# Reworking a minibinder for a MoaB/Mog domain

Our target is a MoaB/Mog domain-containing protein from Peronosporaceae.

Target sequence: MFRQGIDLKRVVVIPDEEDAIIKTVQELLDFVGPSGYVFTTGGIGPTHDDITYESIAKAFGVGVELHEPTFAAMKELGGEKFPKPPHDGSVKRMATLPVGCKVLPSSSWAPVAVVHNVYILPGVLSMVEDMLTFNEQLFVGVIVRVSTHVLLWKVAMWRR

Starting binder: LIFSEKQAKLVRKVVKFALRIRPENPGATVTIDVDSDSGELDVDVDDNDNDDVDGYFVILVFSR

Folding the sequences together gives this model.
Amino acid sequence: MFRQGIDLKRVVVIPDEEDAIIKTVQELLDFVGPSGYVFTTGGIGPTHDDITYESIAKAFGVGVELHEPTFAAMKELGGEKFPKPPHDGSVKRMATLPVGCKVLPSSSWAPVAVVHNVYILPGVLSMVEDMLTFNEQLFVGVIVRVSTHVLLWKVAMWRR
Amino acid sequence: LIFSEKQAKLVRKVVKFALRIRPENPGATVTIDVDSDSGELDVDVDDNDNDDVDGYFVILVFSR
């Protein structure tokens, strides 16, 4: 069946709290049904305040686990400056994804984790704009890249 | 699957609007229902008295 496109139905801005994320994601999944799309932005960084993966996993009743291909890709891009044990906990958090998720490349430093019809974007407003500016041709054409900017951003965050 | 230029502009507008409301309502839930044909917005702000929150989470919802 040819799809005519999808329409923006709702935008919700909530506090960055586990209970709010779980409740809202569950309500929005009910709102759009299994043929709709839920896109989340934000909360996928290296700190304990970055709770999106674990919150979405909990909303679906699954855990999180280190996604080895994602972690290996981060390590390869990071080269000599990539954190090593025992100082790699923050970067491991960024690759600790919902169990059973699908992973798609993104235009930023992190992959897109997909749980059912929830797309977890590496989330800033510019990513939302990039997704929409990239239309179907650009996103399909650039899925396989991991940005080299990921390491520079993480190094800056670790200094703080 | 296909985001039209009209949809891209609408999403940009709505997200920017939602994020301008948030600083005035810290900790609140902002819900914006969108009529994609007219661009008309229906805004609801559920003000929580929780001033401790300093982060936000944006969720966009699409359907046919």

Every structure and binding effect here comes from computer modelling, not measurement.

## The helix and the paired strands

We begin with Q7K, T31Y and I32A. On the binder's helix, Q7 hydrogen-bonds to target D7 and L8; on its first strand, T31 touches target R10 and I32 pairs with the backbone of target V11. The variant is expected to be a weaker binder, so the starting design remains the parent, the one we build on. K7 forms a salt bridge with target D7, perhaps poor compensation for the lost bond to L8.

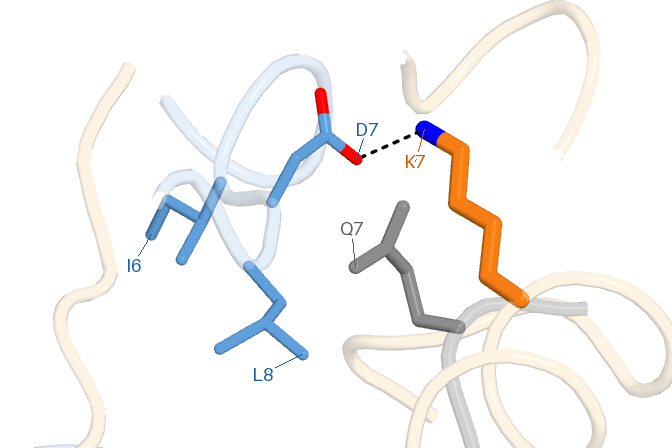
Q7K beside target I6, D7 and L8, with the old side chain gray, the new one orange and target residues blue. Dashes in these pictures mark polar contacts in a single prediction; the description keeps to bonds found in a majority of the models.

Next come I2Y, G27L and I59L. The first two sites only graze the target, while I59, on the third strand, rests against target T24, L28 and T40. The modelled interface deteriorates sharply. Y2 finds no lasting partner, but L59 adds target I14 and V25, so the contacts don't readily explain the drop.

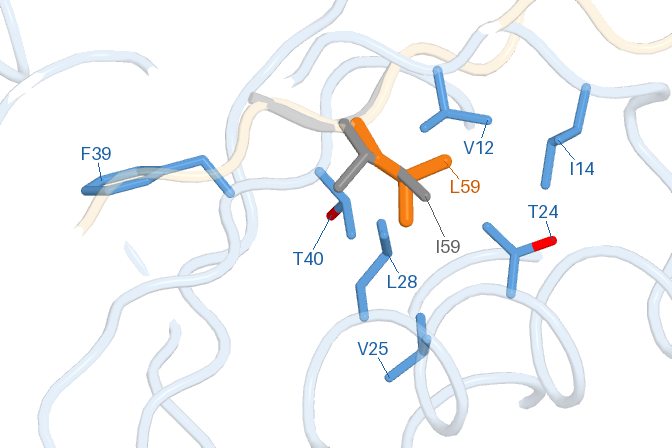
I59L among target I14, T24, V25, L28 and T40.

Now take I2W, F57S and L60M. Binder F57 fills a site lined by target I14, I21, T40 and T52, and L60 touches target L8, V11 and V128. This step is predicted to diminish binding. W2 reaches target E136, and S57 hydrogen-bonds to target D16 and T41, but serine may leave too much of the site empty.

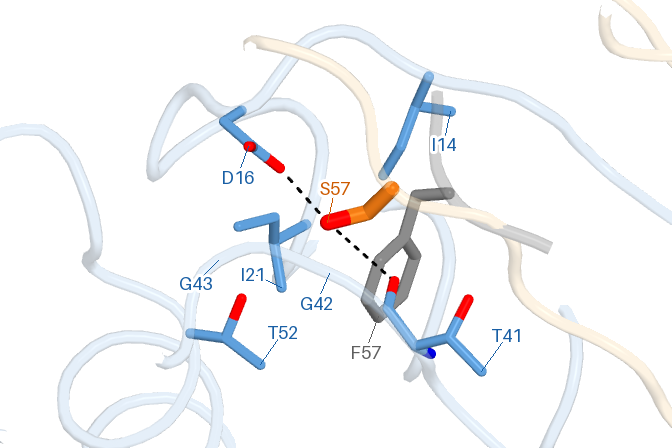
F57S with target I14, D16, I21, T41 and T52.

Consider V30A, N50V and R64M. Binder V30 pairs with target V13, N50 hydrogen-bonds to target E17, and R64 brushes target G5. These replacements are predicted to destabilize the complex greatly. No reliable binding arrangement emerges, so we cannot trace the cause.

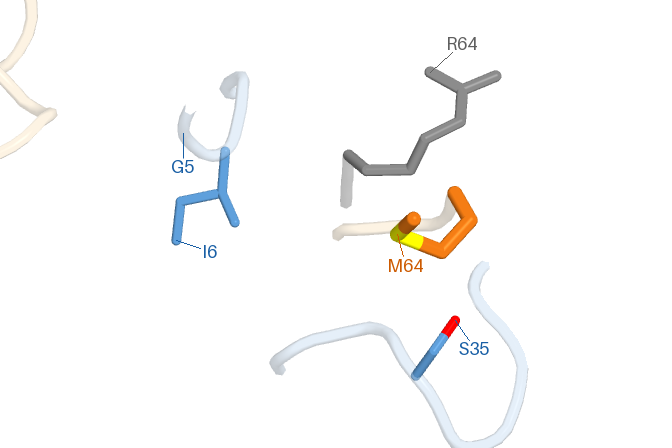
R64M, overlaid on the parent's pose, near target G5, I6 and S35.

## Along the third strand

F57S returns, with L60D and F62Y. We know the first two sites; F62 lies against target I6, D7, L8 and F39. Predicted binding is about unchanged, and we keep the parent. The binder shifts and none of the new residues holds a contact, so this says little about their original sites.

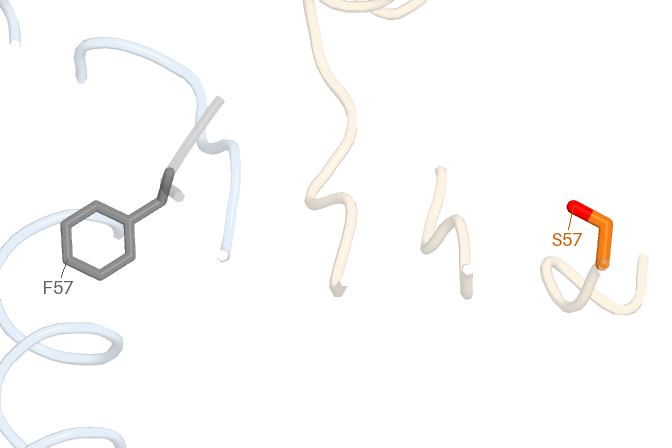
F57S, with the parent overlaid on the new pose and no target residue near enough to draw.

Then we have Q7T, R12Q and L60I. Binder Q7 bonds to target D7 and L8, R12 skims target E129, and L60 reaches target L8, V11 and V128. We expect a much weaker binder. T7 loses the glutamine's hydrogen bonds, and I60 packs only against target V11; either loss could matter.

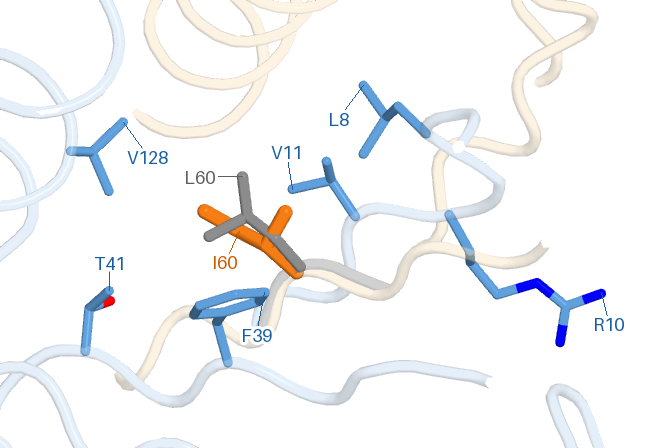
L60I beside target L8, V11, F39 and V128.

What about A28L, D33N and L60H? Besides L60's hydrophobic contacts, these involve A28's light touch on target P15 and D33's salt bridge to target R10. The modelled interface deteriorates badly, leaving no trustworthy pose. Removing a charge pair while adding polarity to a greasy site may be responsible.

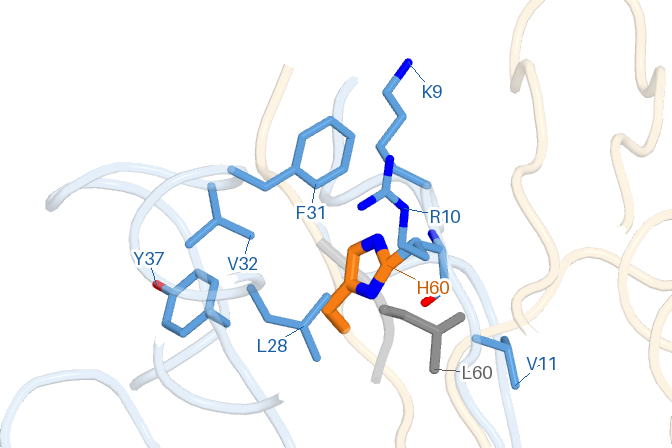
L60H with target K9, R10, V11, L28, F31 and Y37.

V30D, L60A and R64K revisit the residues next to target V13, V11 and G5, respectively. Together they are predicted to diminish binding severely. Again the binder cannot be placed with confidence, possibly because aspartate and alanine favor strands less than the residues they replace.

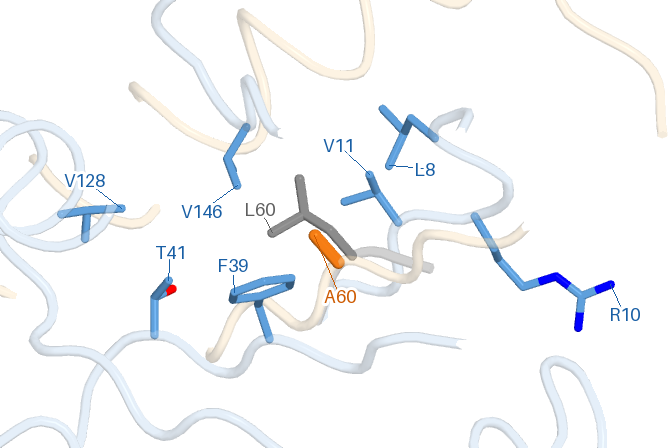
L60A with target L8, V11, F39 and V128.

Now try R12Q, I59F and L60I. Two are familiar, and I59, remember, faces target T24, L28 and T40. This step is predicted to stabilize the complex, and all three replacements enter the parent. F59 extends to target I14, I21 and V25, while Q12 meets target V128 and I60 target M127. R12Q and L60I fared poorly alongside Q7T, which suggests that the ring's fuller packing, keeping Q7, or both make the difference.

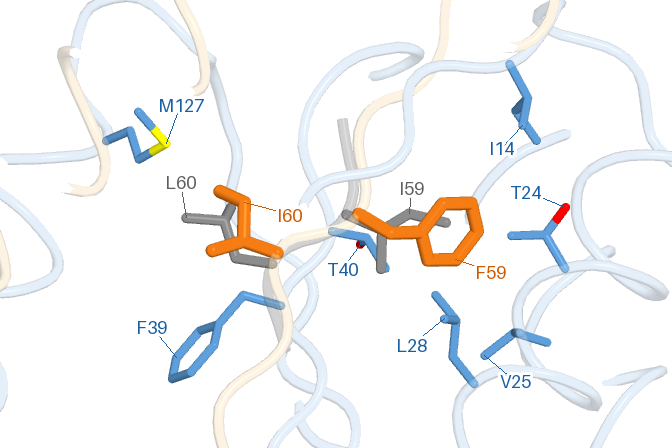
I59F and L60I among target I14, T24, V25, L28, F39 and M127.

## The loops and neighboring strand positions

On this parent we make Q12E, V30L and R64A. Binder Q12 touches target V128, V30 pairs with target V13, and R64 is scarcely engaged. The modelled interface holds about level, and the parent stays. E12 loses contact, while L30 packs against target V13 and A64 against target S35, so gains and losses may cancel.

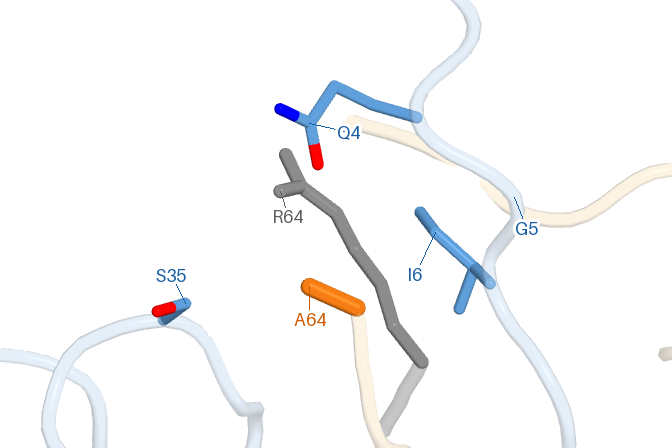
R64A near target Q4, G5, I6 and S35.

L1P, V30A and F62D follow. Binder L1 leans on target Y37 and Y119, V30 adjoins target V13, and F62 contacts target D7, L8, F39 and M131. A far weaker binder is expected, with no dependable pose. A carboxylate among hydrophobic residues, close to acidic target D7, is one plausible cause.

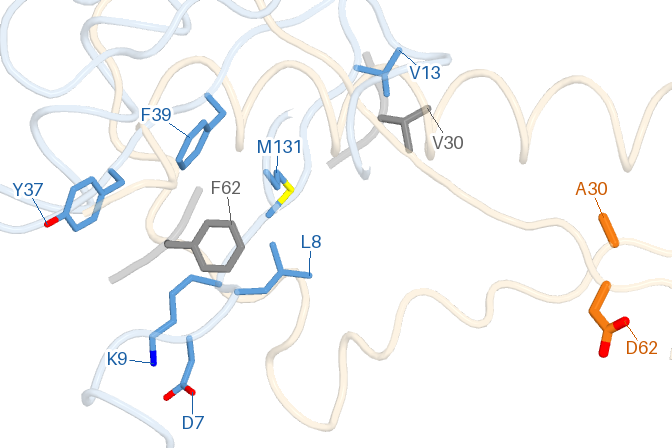
F62D and V30A, overlaid on the parent's pose, with target D7, L8, V13, F39 and M131.

Our next step combines R22Y, N50Y and F57N. Binder R22 grazes target V13, N50 bonds to target E17, and F57 occupies the site by target I14 and T52. The combination is predicted to boost binding and becomes the parent. Y22 lies against target V13 and I14, and Y50 covers target P15, E17 and A20 while bonding to D19. N57 hydrogen-bonds to target T40, T52 and the G42 backbone. Its amide may suit this partly polar site, and unlike serine it still packs against target I14, but no single replacement can take the credit.

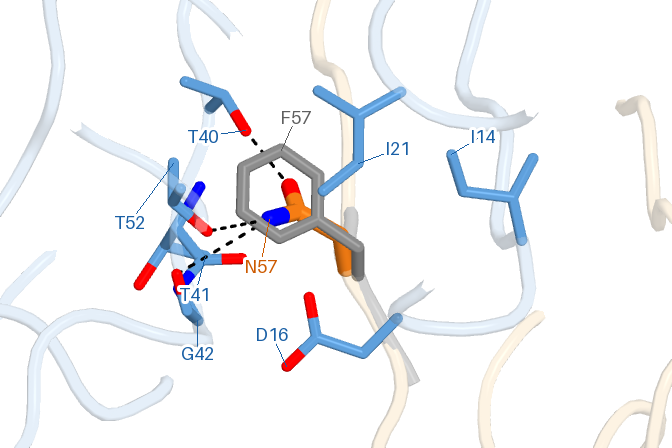
F57N among target I14, T40, G42 and T52.

## The helix and its surroundings

We turn to F3I, V11T and Y56P. Binder F3 touches target F39 and L132, binder V11 touches target L8 and L132, and Y56 rests on target V13. The modelled interface deteriorates. Neither I3 nor T11 reaches target L132, and proline may strain the strand even though it keeps its contact.

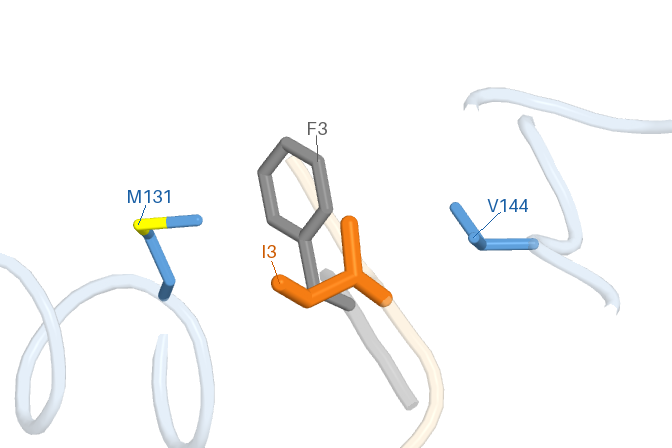
F3I, with the parent overlaid on the new pose, near target M131 and V144.

Here are A8L, V14W and V58S. Binder A8 sits against target L132, V14 against target L8 and V11, and V58 against target V13 and T41. They are predicted to destabilize the complex severely. No convincing pose remains; perhaps the bulkier helix residues crowd the target, or serine weakens the strand.

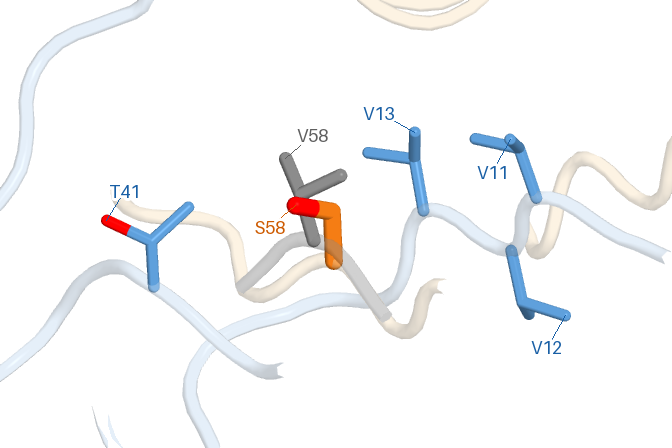
V58S, overlaid on the parent's pose, with target V11, V12, V13 and T41.

With F3Y, Q12V and A28L, we change the ring on target F39 and L132, a glutamine now bonded to target E129, and an alanine near target P15. The result is expected to be a much weaker binder. The pose shifts, placing Y3 against target V140, G141 and V142. The added hydroxyl may fit the original hydrophobic site poorly.

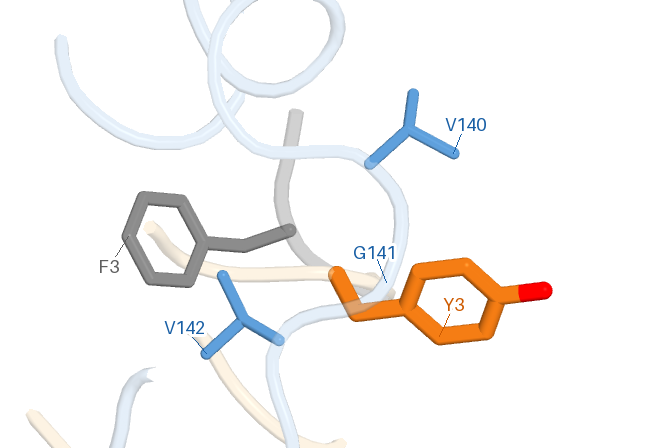
F3Y, with the parent overlaid on the new pose, beside target V140, G141 and V142.

K16E, L19V and Y22E all lie on the helix, where K16 touches target L125, L19 target V13, and Y22 target V13 and I14. This step is predicted to diminish binding greatly. E16 disengages, V19 hardly reaches, and E22 loses target I14. Shorter or acidic side chains probably cover this hydrophobic surface less well.

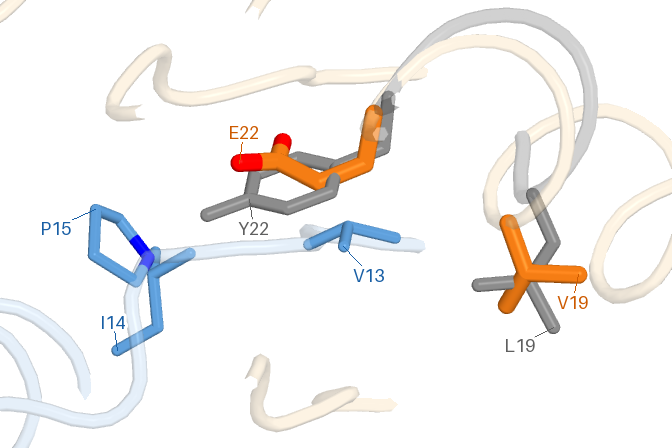
Y22E and L19V, with the parent overlaid on the new pose, near target V13, I14 and P15.

## The whole interface

The best design carries R12Q, R22Y, N50Y, F57N, I59F and L60I, and is expected to be a far stronger binder than the start.

Its sequence: LIFSEKQAKLVQKVVKFALRIYPENPGATVTIDVDSDSGELDVDVDDNDYDDVDGYNVFIVFSR

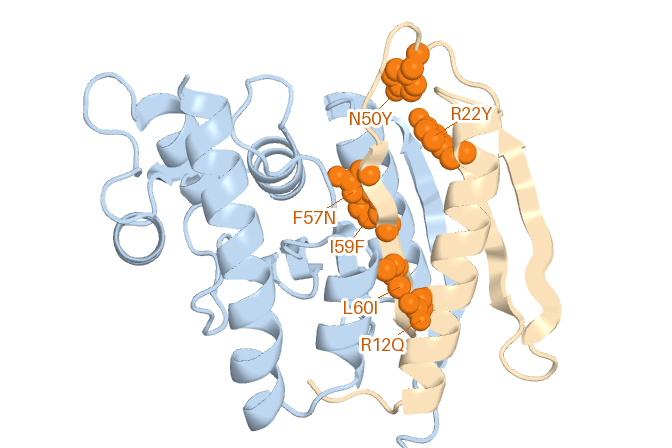
The whole complex, with the target pale blue, the binder pale orange and changed side chains as orange spheres.

So what does this target want? The predictions favor backbone pairing through binder residues 30–34 and 55–63, with hydrophobic side chains alongside: valine or leucine at 30, phenylalanine at 59 and 62, and leucine or isoleucine at 60. They favor N57, bonding to the target's threonines, together with tyrosines at 22 and 50. On the helix side, they favor keeping binder F3, a hydrogen-bonding Q7, and compact nonpolar residues facing target L8, V11 and L132.

Because the replacements come in groups, the cautions are tentative. The predictions lean against alanine or aspartate at binder position 30, aspartate at 62, bulk at 8 and 14, and glutamate at 16 and 22, where the helix meets the target's hydrophobic surface.